# A helical minibinder against an LprI-like protein

The starting design was a 79-residue minibinder: NLFEEVERKFLEKLEKYKDDDDIVFLTSRRLEALLIIKKVFGSNPKERSERLKDLLKDFLKQIAIEEAESAAAKAAAAQ

Its target was the lysozyme inhibitor LprI-like N-terminal domain-containing protein of Limoniibacter endophyticus: MLYRLLLPLIVLSSTSLLSAQPQDCANAQTQGDMNACAAKAYESADKELNALYSEIVHRLEKGSDTRNMLADTQRAWITFRNKECAFQANLTEGGSSQPMVKLQCMADLTKQRVDQLKYYANCEEGDLSCPVPAR

In silico complex, binder last:
Amino acid sequence: MLYRLLLPLIVLSSTSLLSAQPQDCANAQTQGDMNACAAKAYESADKELNALYSEIVHRLEKGSDTRNMLADTQRAWITFRNKECAFQANLTEGGSSQPMVKLQCMADLTKQRVDQLKYYANCEEGDLSCPVPAR
Amino acid sequence: NLFEEVERKFLEKLEKYKDDDDIVFLTSRRLEALLIIKKVFGSNPKERSERLKDLLKDFLKQIAIEEAESAAAKAAAAQ
Repeated sequence: MLYRLLLPLIVLSSTSLLSAQPQDCANAQTQGDMNACAAKAYESADKELNALYSEIVHRLEKGSDTRNMLADTQRAWITFRNKECAFQANLTEGGSSQPMVKLQCMADLTKQRVDQLKYYANCEEGDLSCPVPAR
Repeated sequence: NLFEEVERKFLEKLEKYKDDDDIVFLTSRRLEALLIIKKVFGSNPKERSERLKDLLKDFLKQIAIEEAESAAAKAAAAQ
């Protein structure tokens, strides 16, 4: 998971004292198990994204331009994610590893969007680039 | 078969709350995630891993949690 390479200082060699990994995916060895683990990673990231989106959208006035613009960005991002991950999985089409490649791509991009929505959920006062009211 | 059960639960929620645009959008997003997963694994249950079954059971648990929250919110608003 090279996301870890972009944040090396934090994730490094930290001895996970309580690394209760979801479903022991660290030890997945069959392609079927790796595919299911990628599906779980995607499902978990998508669930978090949906919850964050719901929180943010409910802080915006129903029918407002700002709320409609957020919805537009989300729909465009979903389209981008789906197409990007289809592209990344293209060489594995028809093969047994295609679910793993596609769903891991979707999980990774969805986690990045989650981080972006967390920024919107925590707009600092005076931040001109963060149009979500504080809660 | 678990895919069909999860999909049925999503469709039931969409119909029950069809007049609430926010619930419809958010529920449709989760149904989309299920259908993407279903497409990549196919509907043949004979080759599914135990991890995939657990994931589908997690979908069912989350639907039940969100349904209880939606019902509580409606009951509170009615008072």

All structures and outcomes described here are computed predictions, unverified by experiment.

The binder's second helix supplied most of the interface. Asp22, Phe25 and Leu26 engaged the target at one end, Arg29 and Arg30 met an acidic patch in the middle, and Ala33, Ile36, Ile37, Val40 and Phe41 covered a largely nonpolar surface around target Tyr42. The third helix added contacts from Arg51 to Gln62. Each step altered the best design so far, called the parent.

1. D22N/L26A/D58L made the modelled interaction far weaker. In the parent, Asp22 and Asp58 formed salt bridges with target Arg67 and Lys40, while Leu26 rested against target Asn50 and Ser54. The variant lacked both charges and the leucine's bulk, and could not be placed reliably.

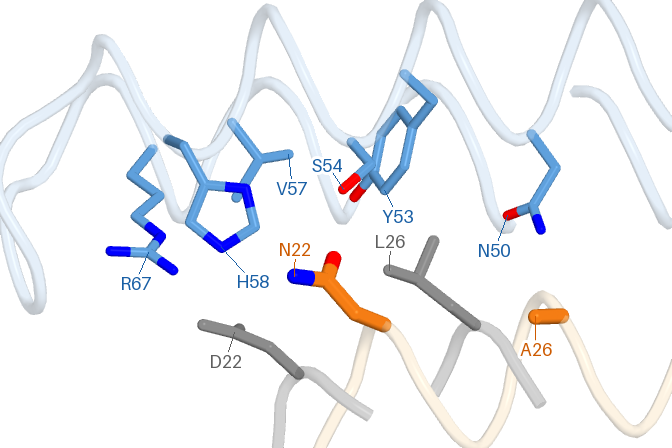
L26A and D22N near target Asn50, Ser54, His58 and Arg67, with old side chains gray, new ones orange and target residues blue. Each close-up shows one of several predicted models, with close polar atoms joined by dashes; the text goes by what most predictions agree on, which may be fewer bonds.

2. With A33R/I37M/L55Q, the modelled interface deteriorated sharply. Binder Ala33 and Ile37 had lain against target Tyr42, and Leu55 across target Ala39, Lys40 and Glu43. No dependable pose emerged; added bulk and polarity may have disrupted this close packing.

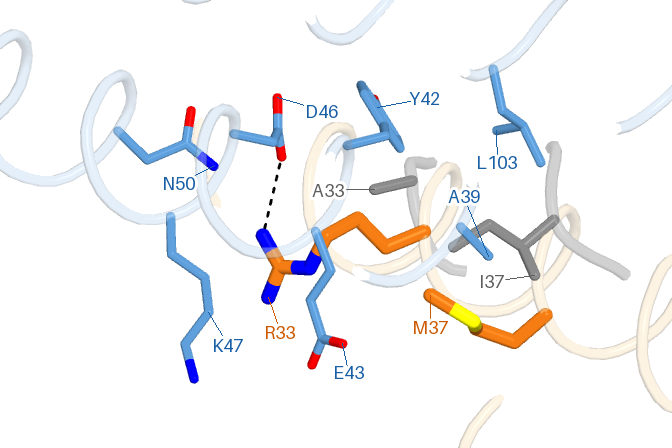
A33R and I37M beside target Ala39, Tyr42, Glu43 and Asp46.

3. R29T/I36R weakened the modelled interaction. Binder Arg29 had paired with target Asp46 and leaned on Ile78, whereas threonine hydrogen-bonded to target Asn50. Binder Arg36 kept the contact with target Met106 but exchanged Tyr42 for Asn82. Either the lost salt bridge or the lost aromatic packing could have been responsible.

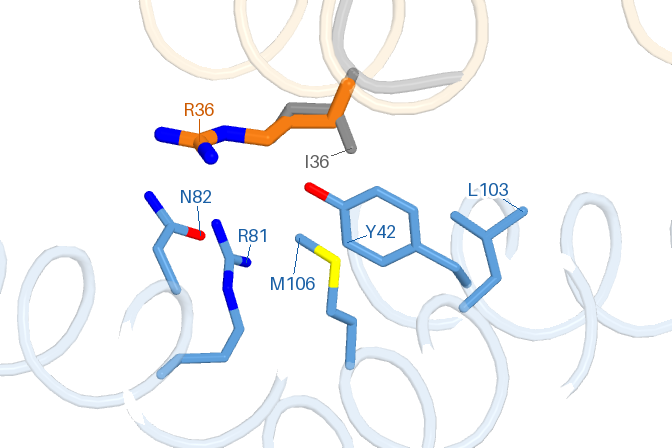
I36R among target Tyr42, Arg81, Asn82 and Met106.

4. After L26Y/R29S/A33I, the modelled interaction was much weaker, and the binder's placement became uncertain. Serine could not reproduce the salt bridge from Arg29 to target Asp46. The larger side chains at binder positions 26 and 33 may also have crowded the helix where it had met target Asn50, Ser54 and Tyr42.

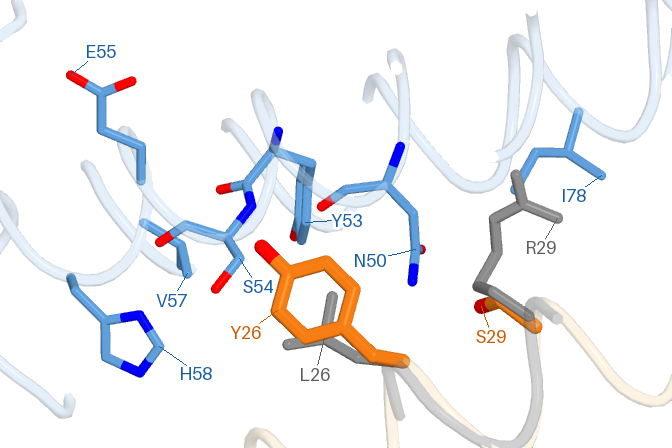
L26Y and R29S laid onto the parent's pose, near target Asn50, Tyr53, Ser54 and Ile78.

5. R30I/I36L/R51Y caused the modelled interface to deteriorate, and the binder sat differently. Arg30 had bridged target Glu43 and Asp46, but isoleucine found no lasting partner. Binder Leu36 still touched target Tyr42, while Tyr51 lay on target Lys40 and Glu43, giving up the arginine's salt bridges to Asp24 and Asp33. The lost charge pairs were a plausible cause.

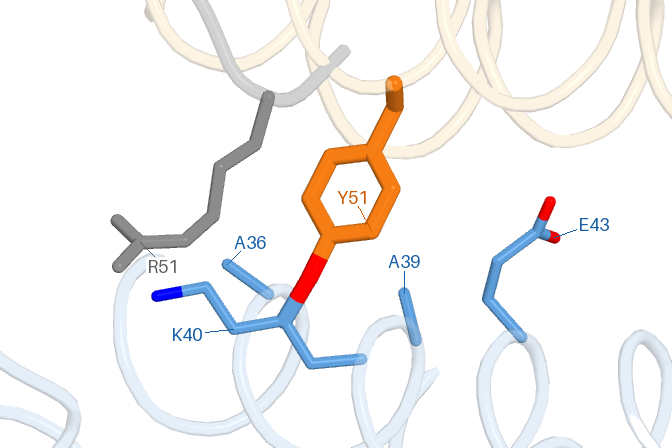
R51Y near target Ala36, Ala39, Lys40 and Glu43, with the parent laid onto the variant's pose.

6. D22E/F25S/L52I left the modelled interaction far weaker, with no trustworthy pose. Binder Phe25 had rested on target Tyr53 and Arg75, a surface serine is too small to cover. The other substitutions were milder: one lengthened the acid facing target Arg67, and the other reshaped a side chain that only grazed target Ala36. Losing the ring was the likeliest cause, though it was not isolated.

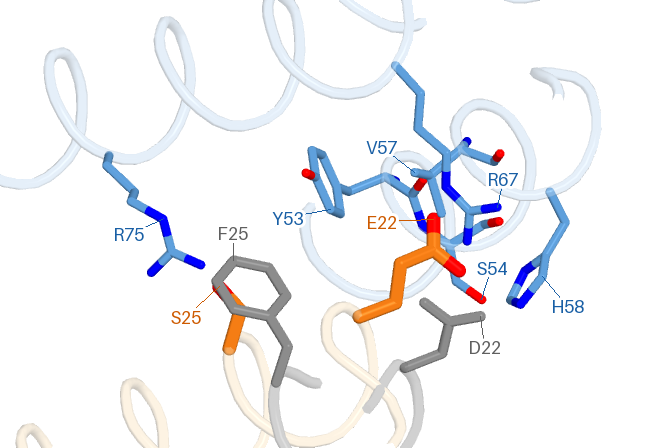
F25S and D22E laid onto the parent's pose, beside target Tyr53, His58, Arg67 and Arg75.

7. R29Q gave a weaker modelled interaction. Glutamine kept the packing against target Ile78 and hydrogen-bonded to Asn50, but the salt bridge to Asp46 disappeared, as did binder Leu26's backbone hydrogen bond to Asn50. Together with steps 3 and 4, this suggested that arginine's charge was useful despite the nearby target Arg81.

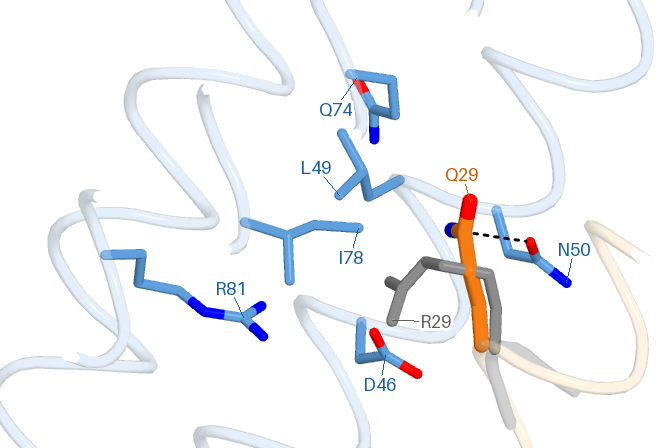
R29Q among target Asp46, Asn50, Ile78 and Arg81.

8. S70A improved the modelled interface and was carried forward. Neither serine nor alanine at this third-helix position made lasting contact with the target, so the contacts did not explain the gain. Alanine's greater helix propensity may have helped.

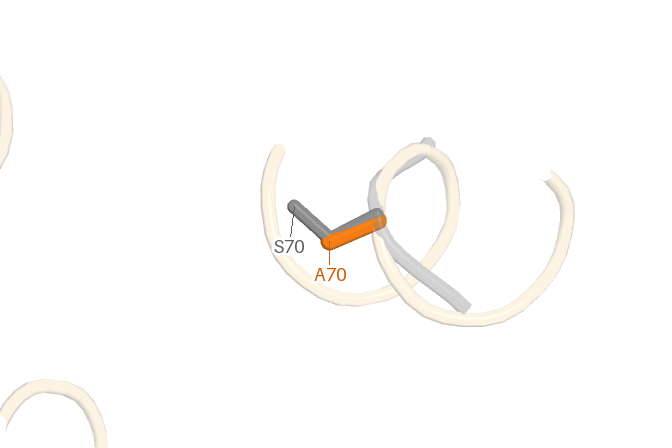
S70A on the binder, with no target residue close enough to be drawn.

9. Under F25M/I37E/D58S, the modelled interface deteriorated severely and no reliable pose remained. The binder lost its ring against target Tyr53 and its charged partner for target Lys40. Glutamate also replaced the isoleucine that had covered target Ala39 and Tyr42, where burying a charge would probably be costly.

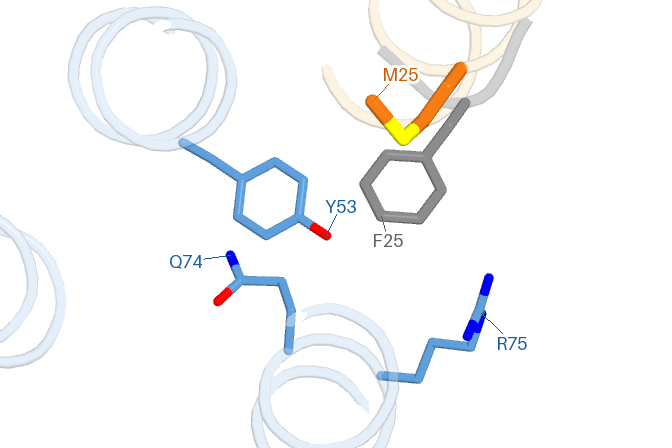
F25M laid onto the parent's pose, near target Tyr53, Gln74 and Arg75.

10. R48T/R51L strengthened the modelled interaction, and both substitutions entered the parent. Binder position 48 had no persistent contact before or after. Leu51 gave up the arginine's salt bridge but lay against target Asp24, Asp33, Ala36 and Lys40. Elsewhere, binder Phe41 reached target Ala36, Asp58 switched from target Lys40 to Lys47, and Glu32 lost a salt bridge to target Arg81. The new packing may have outweighed the losses, but neither substitution could be credited alone.

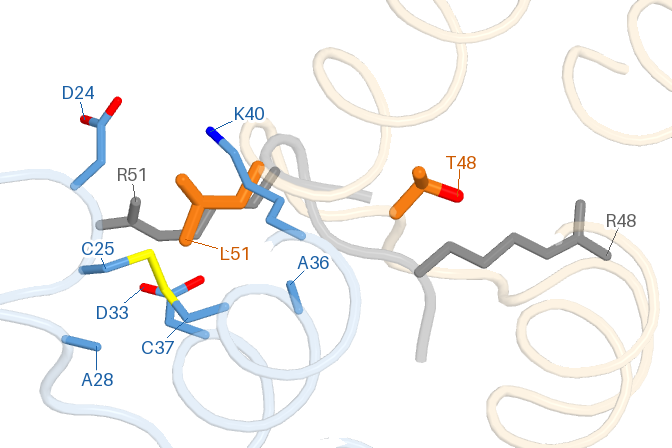
R51L and R48T with target Asp24, Asp33, Ala36 and Lys40.

11. F25H/A33V/L55N weakened the modelled interaction greatly. Binder His25 only brushed target Tyr53, and Asn55 scarcely reached the target Ala39, Lys40 and Glu43 that leucine had covered. Val33 touched target Tyr42 and Asp46, but binder Asp22 lost its salt bridge to target Arg67. Polar replacements at two hydrophobic contacts probably loosened both helices.

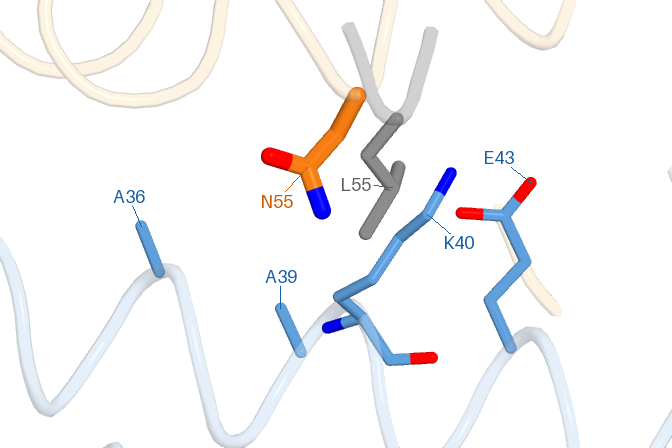
L55N beside target Ala36, Ala39, Lys40 and Glu43.

12. D21P/S49E/D58R brought a large deterioration of the modelled interface. None of the new residues held a target contact. Reversing the charge at binder position 58 removed the salt bridge to target Lys47, and binder Ile36 slipped off target Tyr42. Proline may also have disturbed the start of the second helix.

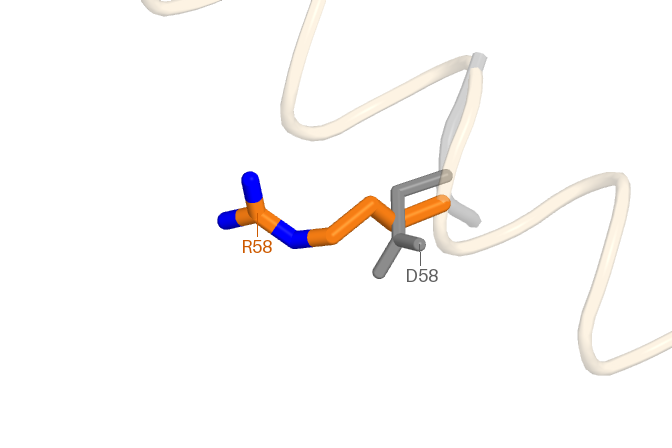
D58R with the parent laid onto the variant's pose and no target residue close enough to be drawn.

13. R30H/A33M/K38Y left the modelled interaction about as strong as before, in a different pose. Binder His30 lacked the arginine's salt bridges, and position 38 remained out of steady contact. Met33 spread across target Tyr42, Glu43 and Asp46, where alanine had touched only the tyrosine, which perhaps offset the loss.

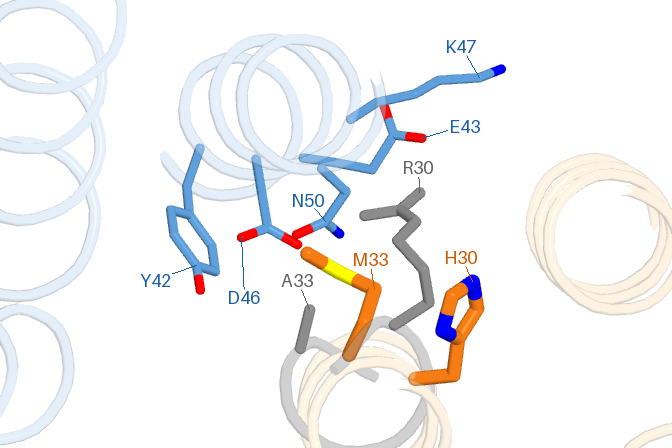
A33M and R30H near target Tyr42, Glu43, Asp46 and Lys47.

14. With D22F/R30K, the modelled interaction became much weaker and the pose could not be settled. Phenylalanine could not replace the polar bonds from binder Asp22 to target His58 and Arg67. Lysine preserved the charge at position 30 but may have spanned target Glu43 and Asp46 less well than arginine's broad guanidinium group.

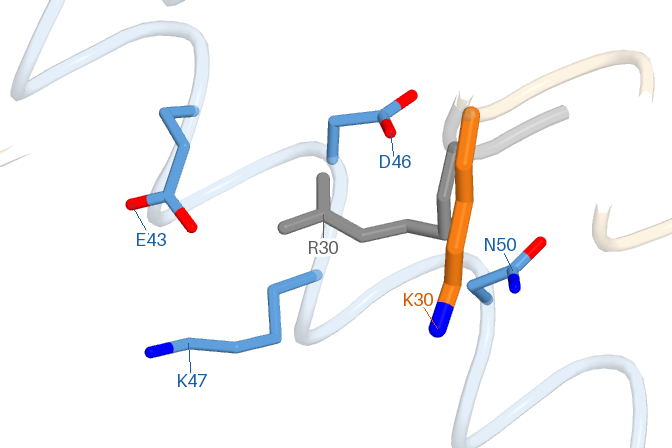
R30K laid onto the parent's pose, beside target Glu43, Asp46, Lys47 and Asn50.

15. R30Y made the modelled interface deteriorate. Tyrosine kept none of the arginine's contacts with target Glu43, Asp46, Lys47 and Asn50. The binder shifted, drawing Leu26 off target Ser54 and Ala33 off target Tyr42. New salt bridges from binder Asp20 and Asp22 to target Lys62 apparently did not compensate.

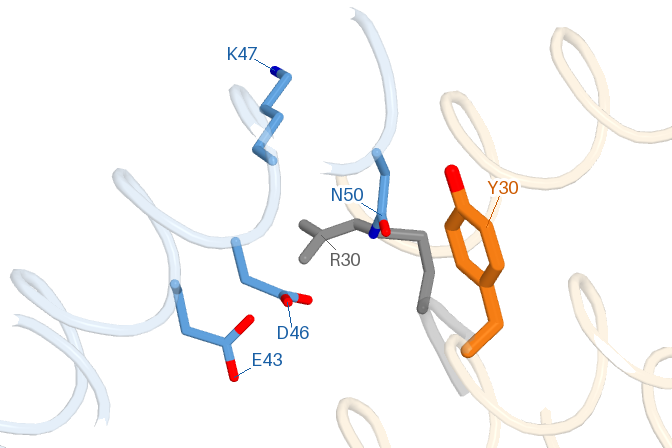
R30Y with target Glu43, Asp46, Lys47 and Asn50.

16. D21E/S49N/L51R produced a stronger modelled interaction and was kept. Binder Glu21 and Asn49 had no lasting partners, while the restored Arg51 paired with target Asp33 and lay against Gly32 and Ala36. Binder Leu52 also settled onto target Ala36, and Glu32 hydrogen-bonded to target Asn82. Since the opposite exchange at position 51 had accompanied a gain in step 10, the companion substitutions may have mattered in both cases.

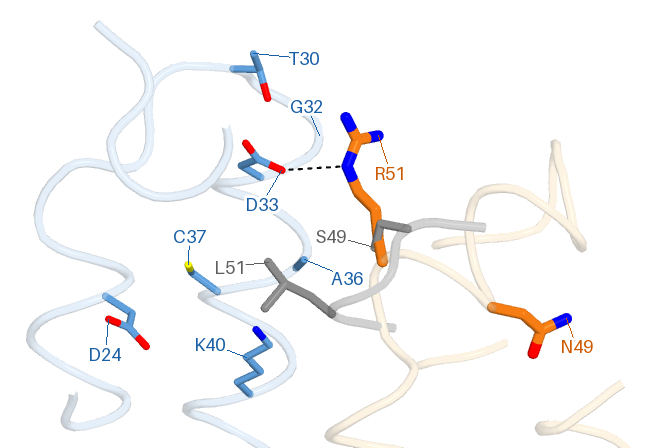
L51R and S49N near target Gly32, Asp33 and Ala36.

The best design overall came from step 16, with a modelled interaction far stronger than at the start and a confidently predicted interface. It carried D21E/R48T/S49N/S70A: NLFEEVERKFLEKLEKYKDDEDIVFLTSRRLEALLIIKKVFGSNPKETNERLKDLLKDFLKQIAIEEAEAAAAKAAAAQ

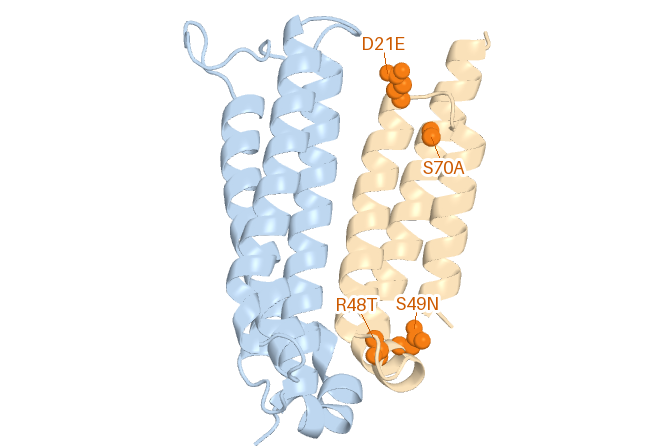
The final complex, with the target pale blue, the binder pale orange and side chains that differ from the start as orange spheres.

None of the retained substitutions held a steady target contact, so their benefit was presumably indirect. At the interface, the predictions favored arginines at binder positions 29 and 30 against the patch formed by target Glu43 and Asp46, each supported by a single substitution. Grouped substitutions suggested, less firmly, keeping Asp22 opposite target Arg67, Phe25 and Leu26 around target Tyr53, hydrophobic Ile36 and Ile37 on target Tyr42, Leu55 over target Ala39, and an acid at position 58 near the target's lysines. Binder Val40 and Phe41 extended the nonpolar contact but were never varied. Position 51 accommodated arginine or leucine, while position 33 accepted methionine without net loss only alongside other substitutions and a changed pose. The predictions generally disfavored removing the central positive charges, reversing the charge at position 58, or placing polar side chains at the hydrophobic contacts.